Biochemist: The target is a bacterial N-acetyltransferase domain-containing protein: MNYKIIRLTDNPALKEQAAQWFHEKWNIPLAAYMESMEACLTDKSPVPQWYLAIENNRIIGGLGVIENDFHNRKDLTPNVCAVYIEQDKRGNGIAGALLDYVCADMKEKGIDALYLLTDHTAFYERYGWEFFCMVQGDGEPELSRMYVHRG

The starting antibody Fv, with heavy (HC) and light (LC) chains each numbered sequentially, is: VH: QVQLPESGPRLVKPSETLSLTCSVSGESINSKDDYWTWIRQHPGKGLEWIGNIHYSGITDYSPSLKTRLTISIDTSKNQFYLRLNSATAADTAVYYCARLERKIHSWSSIRIQMDVWGQGTTVTVSS VL: DIVMTQSPLSLPVTPGEPASISCRSSQSLVTGGGNNFLDWYLQKPGQSPQLLIYLASNRDSGVPDRFSGSGSGTYFTLKISRVEAEDVGVYYCMQNLDVPWTFGQGTKVEIK

The predicted pose of the binder on its target:
Amino acid sequence: MNYKIIRLTDNPALKEQAAQWFHEKWNIPLAAYMESMEACLTDKSPVPQWYLAIENNRIIGGLGVIENDFHNRKDLTPNVCAVYIEQDKRGNGIAGALLDYVCADMKEKGIDALYLLTDHTAFYERYGWEFFCMVQGDGEPELSRMYVHRG
Amino acid sequence: QVQLPESGPRLVKPSETLSLTCSVSGESINSKDDYWTWIRQHPGKGLEWIGNIHYSGITDYSPSLKTRLTISIDTSKNQFYLRLNSATAADTAVYYCARLERKIHSWSSIRIQMDVWGQGTTVTVSS
Amino acid sequence: DIVMTQSPLSLPVTPGEPASISCRSSQSLVTGGGNNFLDWYLQKPGQSPQLLIYLASNRDSGVPDRFSGSGSGTYFTLKISRVEAEDVGVYYCMQNLDVPWTFGQGTKVEIK
Repeated sequence: MNYKIIRLTDNPALKEQAAQWFHEKWNIPLAAYMESMEACLTDKSPVPQWYLAIENNRIIGGLGVIENDFHNRKDLTPNVCAVYIEQDKRGNGIAGALLDYVCADMKEKGIDALYLLTDHTAFYERYGWEFFCMVQGDGEPELSRMYVHRG
Repeated sequence: QVQLPESGPRLVKPSETLSLTCSVSGESINSKDDYWTWIRQHPGKGLEWIGNIHYSGITDYSPSLKTRLTISIDTSKNQFYLRLNSATAADTAVYYCARLERKIHSWSSIRIQMDVWGQGTTVTVSS
Repeated sequence: DIVMTQSPLSLPVTPGEPASISCRSSQSLVTGGGNNFLDWYLQKPGQSPQLLIYLASNRDSGVPDRFSGSGSGTYFTLKISRVEAEDVGVYYCMQNLDVPWTFGQGTKVEIK
């Protein structure tokens, strides 16, 4: 595998391609990704930030770091969101590499704790994440599992 | 409790404009998560999506109707409207308005559904 | 346009017995993230449609657990584990992945 992990802030020309890629994976409106990515490029804050794994000009994986992933615990910030690896590239450690990169990047910026919502119960533990608590999604009756990574 | 009564003429002559109003009660039409939707059901047949509008004015139209179709919104009256020009007998149907919840649940999850429906109004296009 | 095809179109049932309705789409309804953009609606006699199942397998609030949805990609199933008299009506699948959003033809469920 010969791929690079990049930050959108360092690669602003990729904004439209990245937004389209996440839209295709999750069906969240393109405008929502574009708005967050524009904030990434224009704000002086380390958050939001979007990260991509790129091989031969193809996005093969990605995730975002945002203030809040649509839940009631505003104090549990920032959140890693939208983690995705292309199916043909899974099993090669790319998700772990993305998560490690993000944790290191955020730690360099003074952010020691990252939070993540997931339904997975054994995946993120392999990369140093621990179950933290249940949180309530905005406008949802069901609770979701929140994990934390401390750096 | 949200309610969506439809109103308008029950008989429309061919080539004239079919016009309907949906009055929203129990909720403000200014909800950022909701779209306001028209659906129709032809006699003895199934459901056909017509289009939706957001309070910001953004619309989605069925491509087969797009050239004749206008959906509009008046937030001050808490109403949205269907206008279908050049009506034909093929436009005879029960017309429903519905609330379309397009709620981003997370950056990897969206819920899209018509969770509240009006009672329907029958429109006949006939000479 | 994505064509939605339901089978059967008519389903006479005996109360207390199971029922199954299938829905096939002309294109895949699953995104890369694994979600299937397929809903099930019930229109009871003389009523407006009501949501039963969203994202292929999730029951809407207040829907009895005798209703279940399954499937992925192009083939989906709605099951009623034990049919009750109030379950009569026309069942529709609908895809909400691509505009225009399209419905199946409907399956009329009635007591025989």

Structural biologist: All structures and binding changes here are computed by a model, not measured in the lab.

Biochemist: What does HC Ile58Tyr, in CDR-H2, do?

Structural biologist: Predicted affinity decreases. Neither isoleucine nor tyrosine makes a steady contact with the target. Elsewhere, HC Trp107 gains a contact with target Ile28, so the contacts don't explain the loss. The starting design remains our baseline.

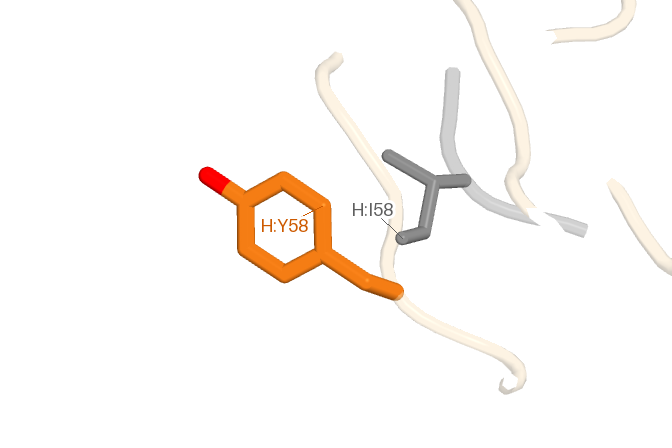
HC Ile58Tyr, with the old side chain in gray and the new in orange; target residues, blue in close-ups, are too distant to appear here. Here and below, any dashes link polar atoms that lie close in one sampled model; the text goes by what most predictions agree on, which may be fewer bonds.

Biochemist: What about HC Ser109Ile, in CDR-H3?

Structural biologist: That design is far less likely to bind, by the model. The serine only grazes target Ile28, and with isoleucine the antibody cannot be placed reliably. There may be too little room for a bulky, branched side chain, so serine stays.

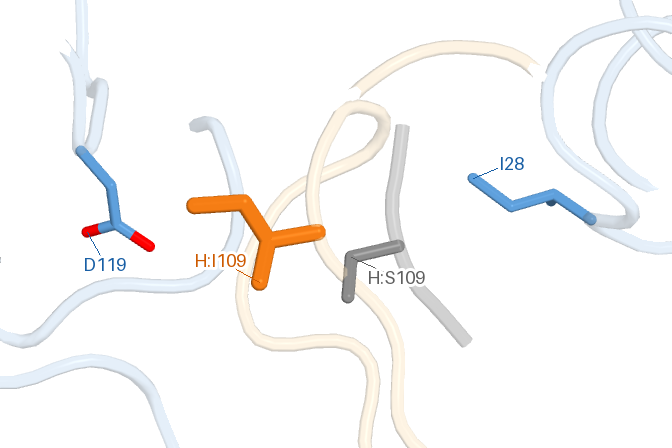
HC Ser109Ile with target Ile28 and Asp119.

Biochemist: And HC His105Ile, in the same loop?

Structural biologist: It is predicted to bind more tightly and becomes the baseline. Both side chains rest against target Glu140, but with isoleucine, nearby HC Lys103 gains a salt bridge to that glutamate. The benefit may be indirect, with isoleucine helping the opposite charges meet.

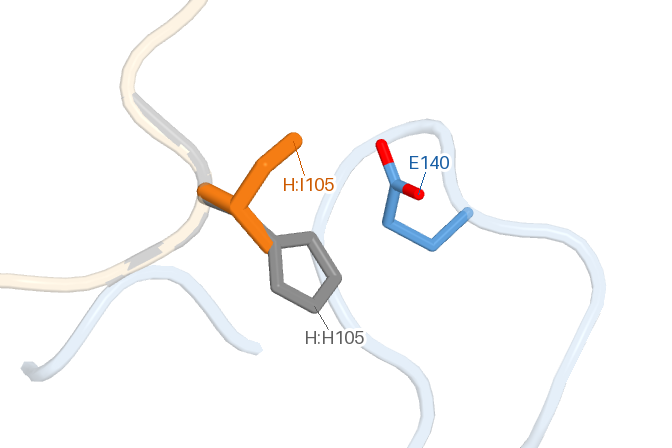
HC His105Ile with target Glu140.

Biochemist: How do HC Arg102Tyr and Arg111Tyr, in CDR-H3, fare together with LC Gly32Ala, in CDR-L1?

Structural biologist: Predicted affinity decreases sharply, and none is kept. HC Tyr102 sits more fully against target Pro29 than arginine does. LC Ala32 trades a backbone hydrogen bond to target Tyr84 for one to target Lys25, while touching target Trp26 and Tyr84. However, HC Tyr111 cannot replace arginine's salt bridge to target Glu140, and HC Lys103 loses its links to target Asp138 and Glu140. Releasing this acidic patch plausibly outweighs the gains, even a new salt bridge from HC Lys32 to target Glu35, though no mutation can be singled out.

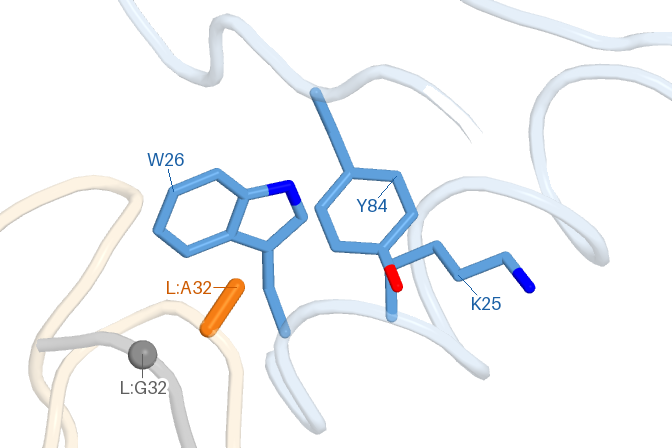
LC Gly32Ala with target Lys25, Trp26 and Tyr84, the old binder overlaid on the new pose.

Biochemist: What happens with LC Asp98Arg, in CDR-L3?

Structural biologist: The mutation is predicted to be beneficial and joins the baseline. Aspartate has no steady partner, whereas arginine lies against target Glu24 and hydrogen bonds to its backbone. Its length and positive charge probably suit this acidic site, although no salt bridge appears. Nearby contacts shift: LC Thr31 meets target Trp26 and the LC Asn96 backbone bonds to target Asn27, while LC Thr31 and Gly32 lose their respective hydrogen bonds to target Lys25 and Tyr84.

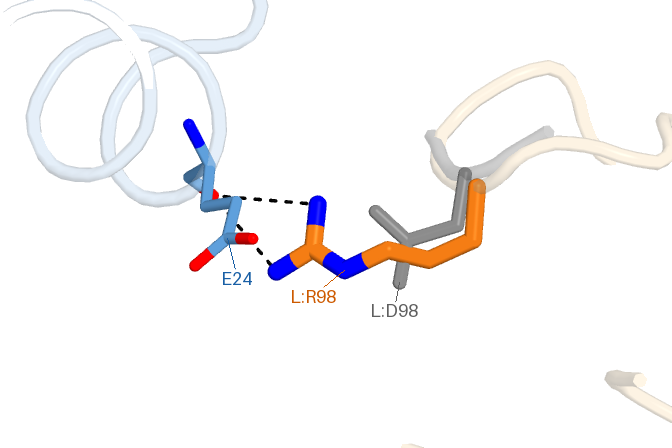
LC Asp98Arg with target Glu24, the old binder overlaid on the new pose.

Biochemist: Suppose HC Lys103Arg comes with LC Gly32Ile and Phe37Leu, both in CDR-L1?

Structural biologist: Binding becomes much less likely, by the model, so the baseline stands. There, HC Lys103 bonds to the backbone of target Asp138 and Gly139 and pairs with Glu140. LC Gly32 shares a backbone hydrogen bond with target Lys25, and LC Phe37 touches target Asn27. The new design yields no trustworthy complex, leaving it unclear which change matters.

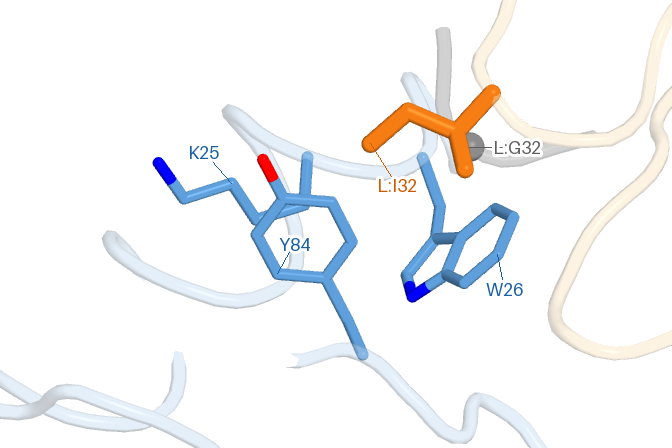
LC Gly32Ile with target Lys25, Trp26 and Tyr84.

Biochemist: What does LC Val99Thr do in CDR-L3?

Structural biologist: The design is predicted to bind more weakly, so valine stays. Neither residue steadily contacts the target. Some earlier hydrogen bonds return, while LC Thr31 leaves target Trp26 and LC Gly32 loses its bond to target Lys25. This mixed exchange offers no clear explanation.

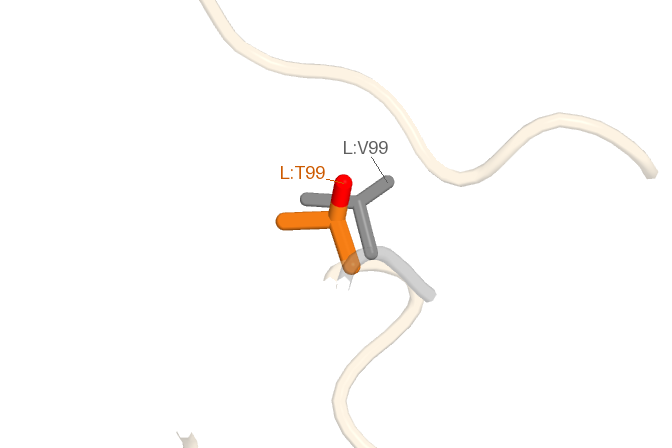
LC Val99Thr, the old binder overlaid on the new pose, with no target residue near enough to draw.

Biochemist: How about HC Ser108Leu and Arg111Lys in CDR-H3, plus LC Gly33Tyr in CDR-L1?

Structural biologist: Together they are predicted to be strongly deleterious and are dropped. In the baseline, HC Ser108 rests against target Trp26, LC Gly33 brushes that same residue, and HC Arg111 pairs with target Glu140. The mutated antibody has no dependable placement. Lysine preserves the charge, so crowding around target Trp26 is a reasonable suspect, but this design cannot establish that.

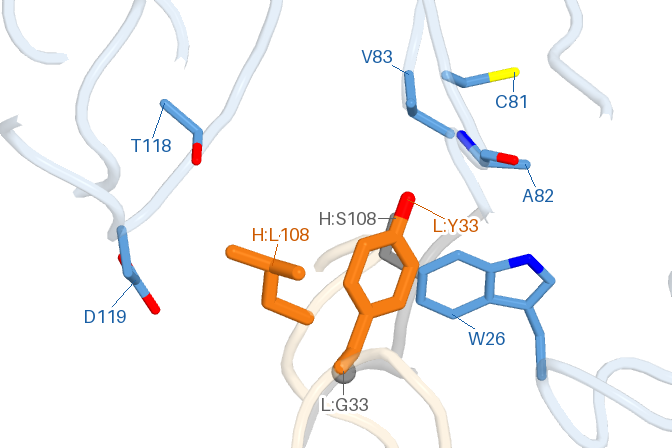
HC Ser108Leu and LC Gly33Tyr overlaid on the earlier pose, with target residues including Trp26, Cys81 and Ala82.

Biochemist: What does HC Ile58Tyr do on the current baseline?

Structural biologist: Here it is predicted to be neutral and isn't adopted. Tyrosine settles against target Ala31, which isoleucine only skims, without an evident benefit. The same mutation lowers predicted affinity in the starting design, so its effect seems to depend on context.

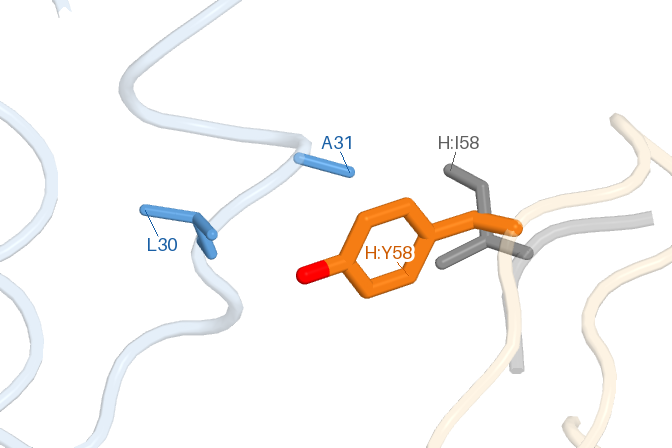
HC Ile58Tyr with target Leu30 and Ala31.

Biochemist: And HC Ile112Leu, in CDR-H3?

Structural biologist: Predicted affinity is essentially unchanged, and isoleucine stays. Both isomers make only glancing contact with target Asn27, so moving the branch point probably alters little that the target encounters.

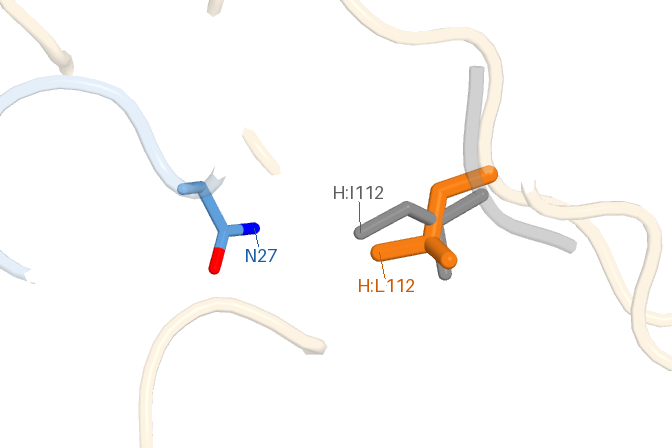
HC Ile112Leu with target Asn27.

Biochemist: What comes of combining HC Lys103Arg, HC Ile105Tyr and LC Gly32Ser?

Structural biologist: The design is predicted to bind far more weakly, leaving the baseline in place. HC Arg103 keeps the hydrogen bond to target Asp138, but merely touches Gly139 and lacks lysine's salt bridge to Glu140. HC Tyr105 still lies against that glutamate, while HC Arg111 loses its bridge to it. LC Ser32 contacts target Trp26 and Tyr84 instead of bonding to Lys25. Lost charge pairing again looks important, though the mutations' effects cannot be separated.

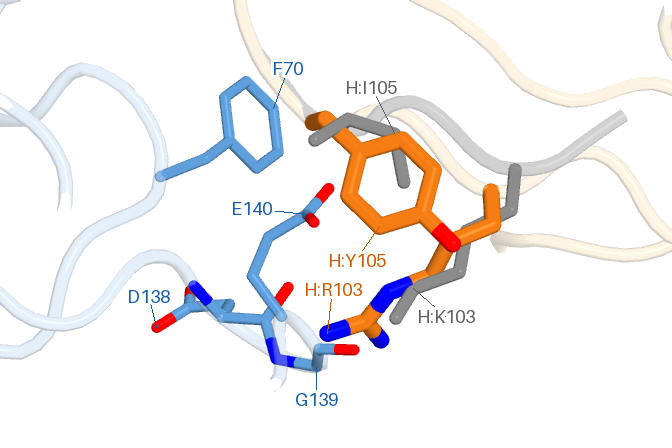
HC Lys103Arg and Ile105Tyr with target Phe70, Asp138, Gly139 and Glu140.

Biochemist: What about HC Ile105Thr alone?

Structural biologist: Predicted affinity decreases, so isoleucine is retained. Threonine still touches target Glu140, but HC Lys103 loses both its salt bridge there and its hydrogen bond to target Asp138. The bridge is also absent with histidine at HC position 105, suggesting that nonpolar isoleucine supports the lysine's placement better than these polar residues.

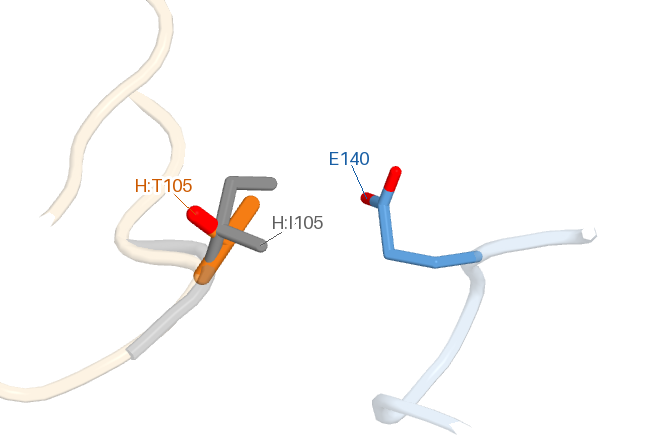
HC Ile105Thr with target Glu140.

Biochemist: And HC Ser108Leu by itself?

Structural biologist: By the model, it is far less likely to bind, and serine stays. Serine fits against target Trp26, while leucine leaves the complex without a reliable arrangement, perhaps because the space is too tight. This mutation alone could account for the earlier result with HC Arg111Lys and LC Gly33Tyr, although that doesn't show those are harmless.

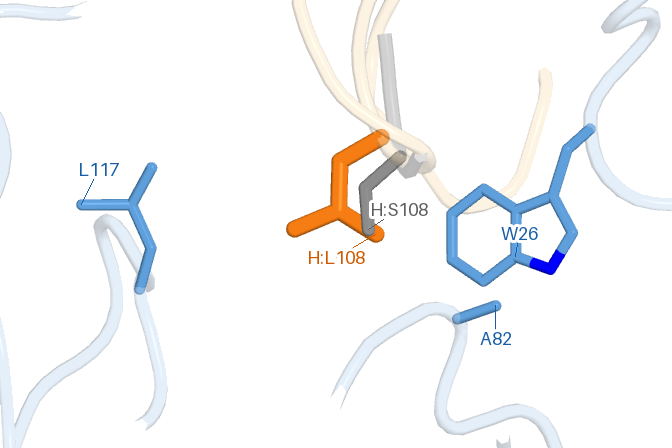
HC Ser108Leu with target Trp26, Ala82 and Leu117.

Biochemist: What happens when HC Ile58Tyr and Asp60Glu, in CDR-H2, accompany HC Glu101Tyr, in CDR-H3?

Structural biologist: Predicted affinity increases, and all three enter the baseline. HC Tyr58 lies against target Leu30 and Ala31, a nonpolar surface suited to its ring, where isoleucine only grazes Ala31. HC positions 60 and 101 have no steady target contact before or after. Since the Ile58Tyr mutation alone is predicted to be neutral on this baseline, one or both companions probably contribute indirectly, but the contacts don't show how.

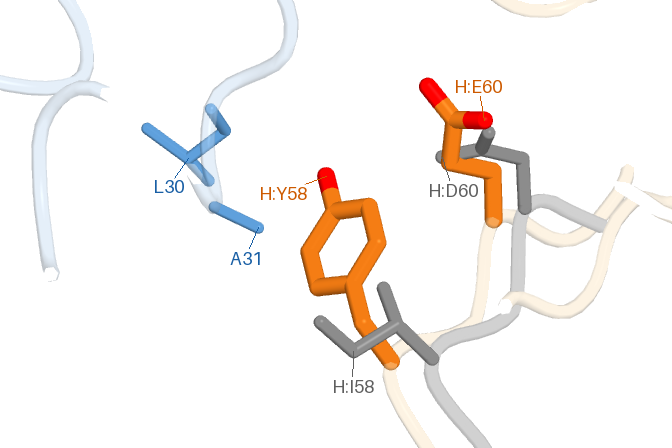
HC Ile58Tyr and Asp60Glu with target Leu30 and Ala31.

Biochemist: How does HC Ser106Tyr fare in CDR-H3?

Structural biologist: It is predicted to be deleterious and isn't kept. Serine lightly touches target Ile28, Asp69 and Phe70. Tyrosine reaches target Asp69, Leu117 and Gly137 and hydrogen bonds to Ser144. Meanwhile, HC Lys103 loses its bond to target Gly139, and HC Ile104 leaves target Pro29. Accommodating the ring may cost the loop more than the added contacts return.

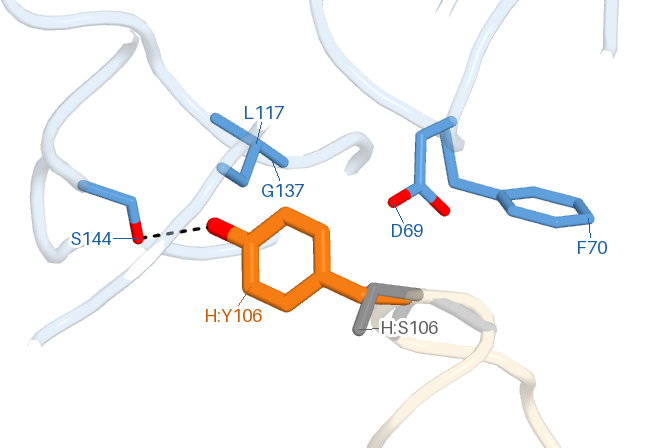
HC Ser106Tyr with target Asp69, Phe70, Leu117, Gly137 and Ser144.

Biochemist: What about HC Tyr35Arg in CDR-H1, HC Trp107Ile in CDR-H3 and LC Thr31Asp in CDR-L1?

Structural biologist: Predicted affinity falls steeply, and the baseline holds. There, HC Tyr35 meets target Pro29, LC Thr31 meets target Trp26, and HC Trp107 nestles among target Ile28, Ala32, Tyr33, Ser36, Trp50, Ile66, Phe70 and Cys81. No convincing complex emerges after the mutations. Isoleucine probably cannot fill that largely hydrophobic pocket, but the new charges may also contribute.

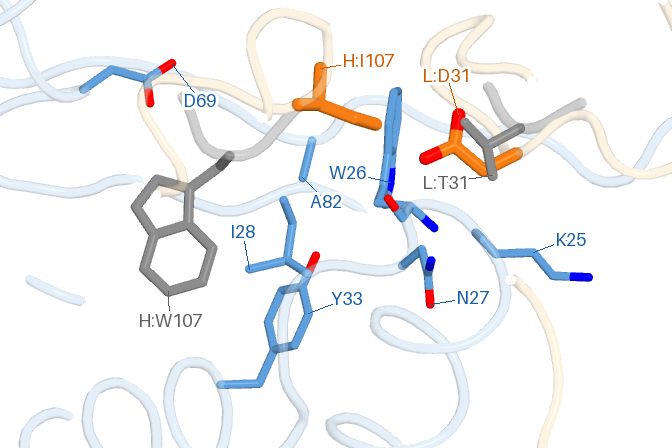
HC Trp107Ile and LC Thr31Asp overlaid on the earlier pose, with target residues including Trp26, Ile28, Tyr33 and Asp69.

Biochemist: And HC Ser109Ala?

Structural biologist: It is predicted to bind about as tightly, so serine remains. Both residues just brush target Ile28. The hydroxyl appears dispensable, and given the isoleucine result, small size seems to be what matters.

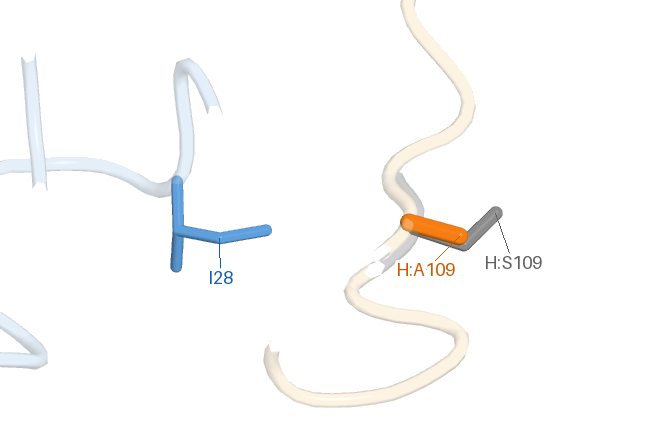
HC Ser109Ala with target Ile28.

Biochemist: Which design comes out best overall?

Structural biologist: The one carrying HC Ile58Tyr, Asp60Glu, Glu101Tyr and His105Ile with LC Asp98Arg. It is predicted to bind far more tightly than the start, with a confidently modelled interface: VH: QVQLPESGPRLVKPSETLSLTCSVSGESINSKDDYWTWIRQHPGKGLEWIGNIHYSGYTEYSPSLKTRLTISIDTSKNQFYLRLNSATAADTAVYYCARLYRKIISWSSIRIQMDVWGQGTTVTVSS VL: DIVMTQSPLSLPVTPGEPASISCRSSQSLVTGGGNNFLDWYLQKPGQSPQLLIYLASNRDSGVPDRFSGSGSGTYFTLKISRVEAEDVGVYYCMQNLRVPWTFGQGTKVEIK

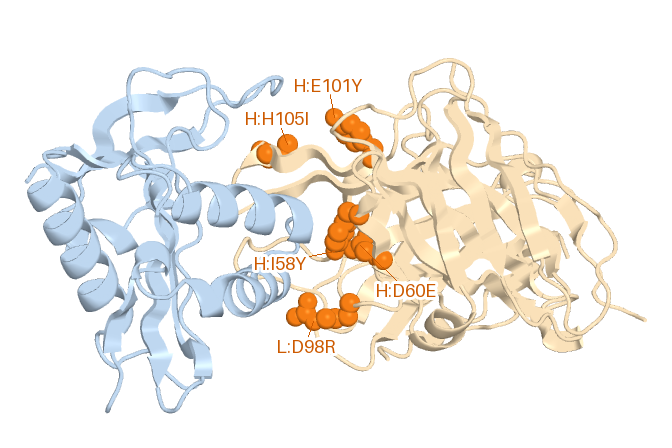
The whole final complex, with the target pale blue, the binder pale orange and side chains that differ from the start as orange spheres.

Biochemist: So what does this target want from a binder?

Structural biologist: The predictions favor an interface centered on CDR-H3. A large aromatic, HC Trp107, occupies the hydrophobic pocket, while nonpolar HC Ile104 and Ile110 cover target Ile28 and Pro29. Positive HC Lys103 and Arg111 pair with target Glu140, apparently helped by isoleucine at HC position 105.

Around that core, they favor long, positive LC Arg98 beside target Glu24, with aromatic HC Tyr35 and LC Phe37 meeting target Pro29 and Asn27, respectively. HC Tyr58 covers target Leu30 and Ala31, but its predicted benefit appears only in the design that also has HC Glu60 and Tyr101.

The predictions argue against bulk at HC positions 106, 108 and 109, threonine at HC 105 or LC 99, and changes that break the salt bridges to target Glu140. Keeping LC Gly32 and Gly33 is prudent, though their replacements appear only in combinations. Added contacts look unhelpful when they displace the ones CDR-H3 already makes.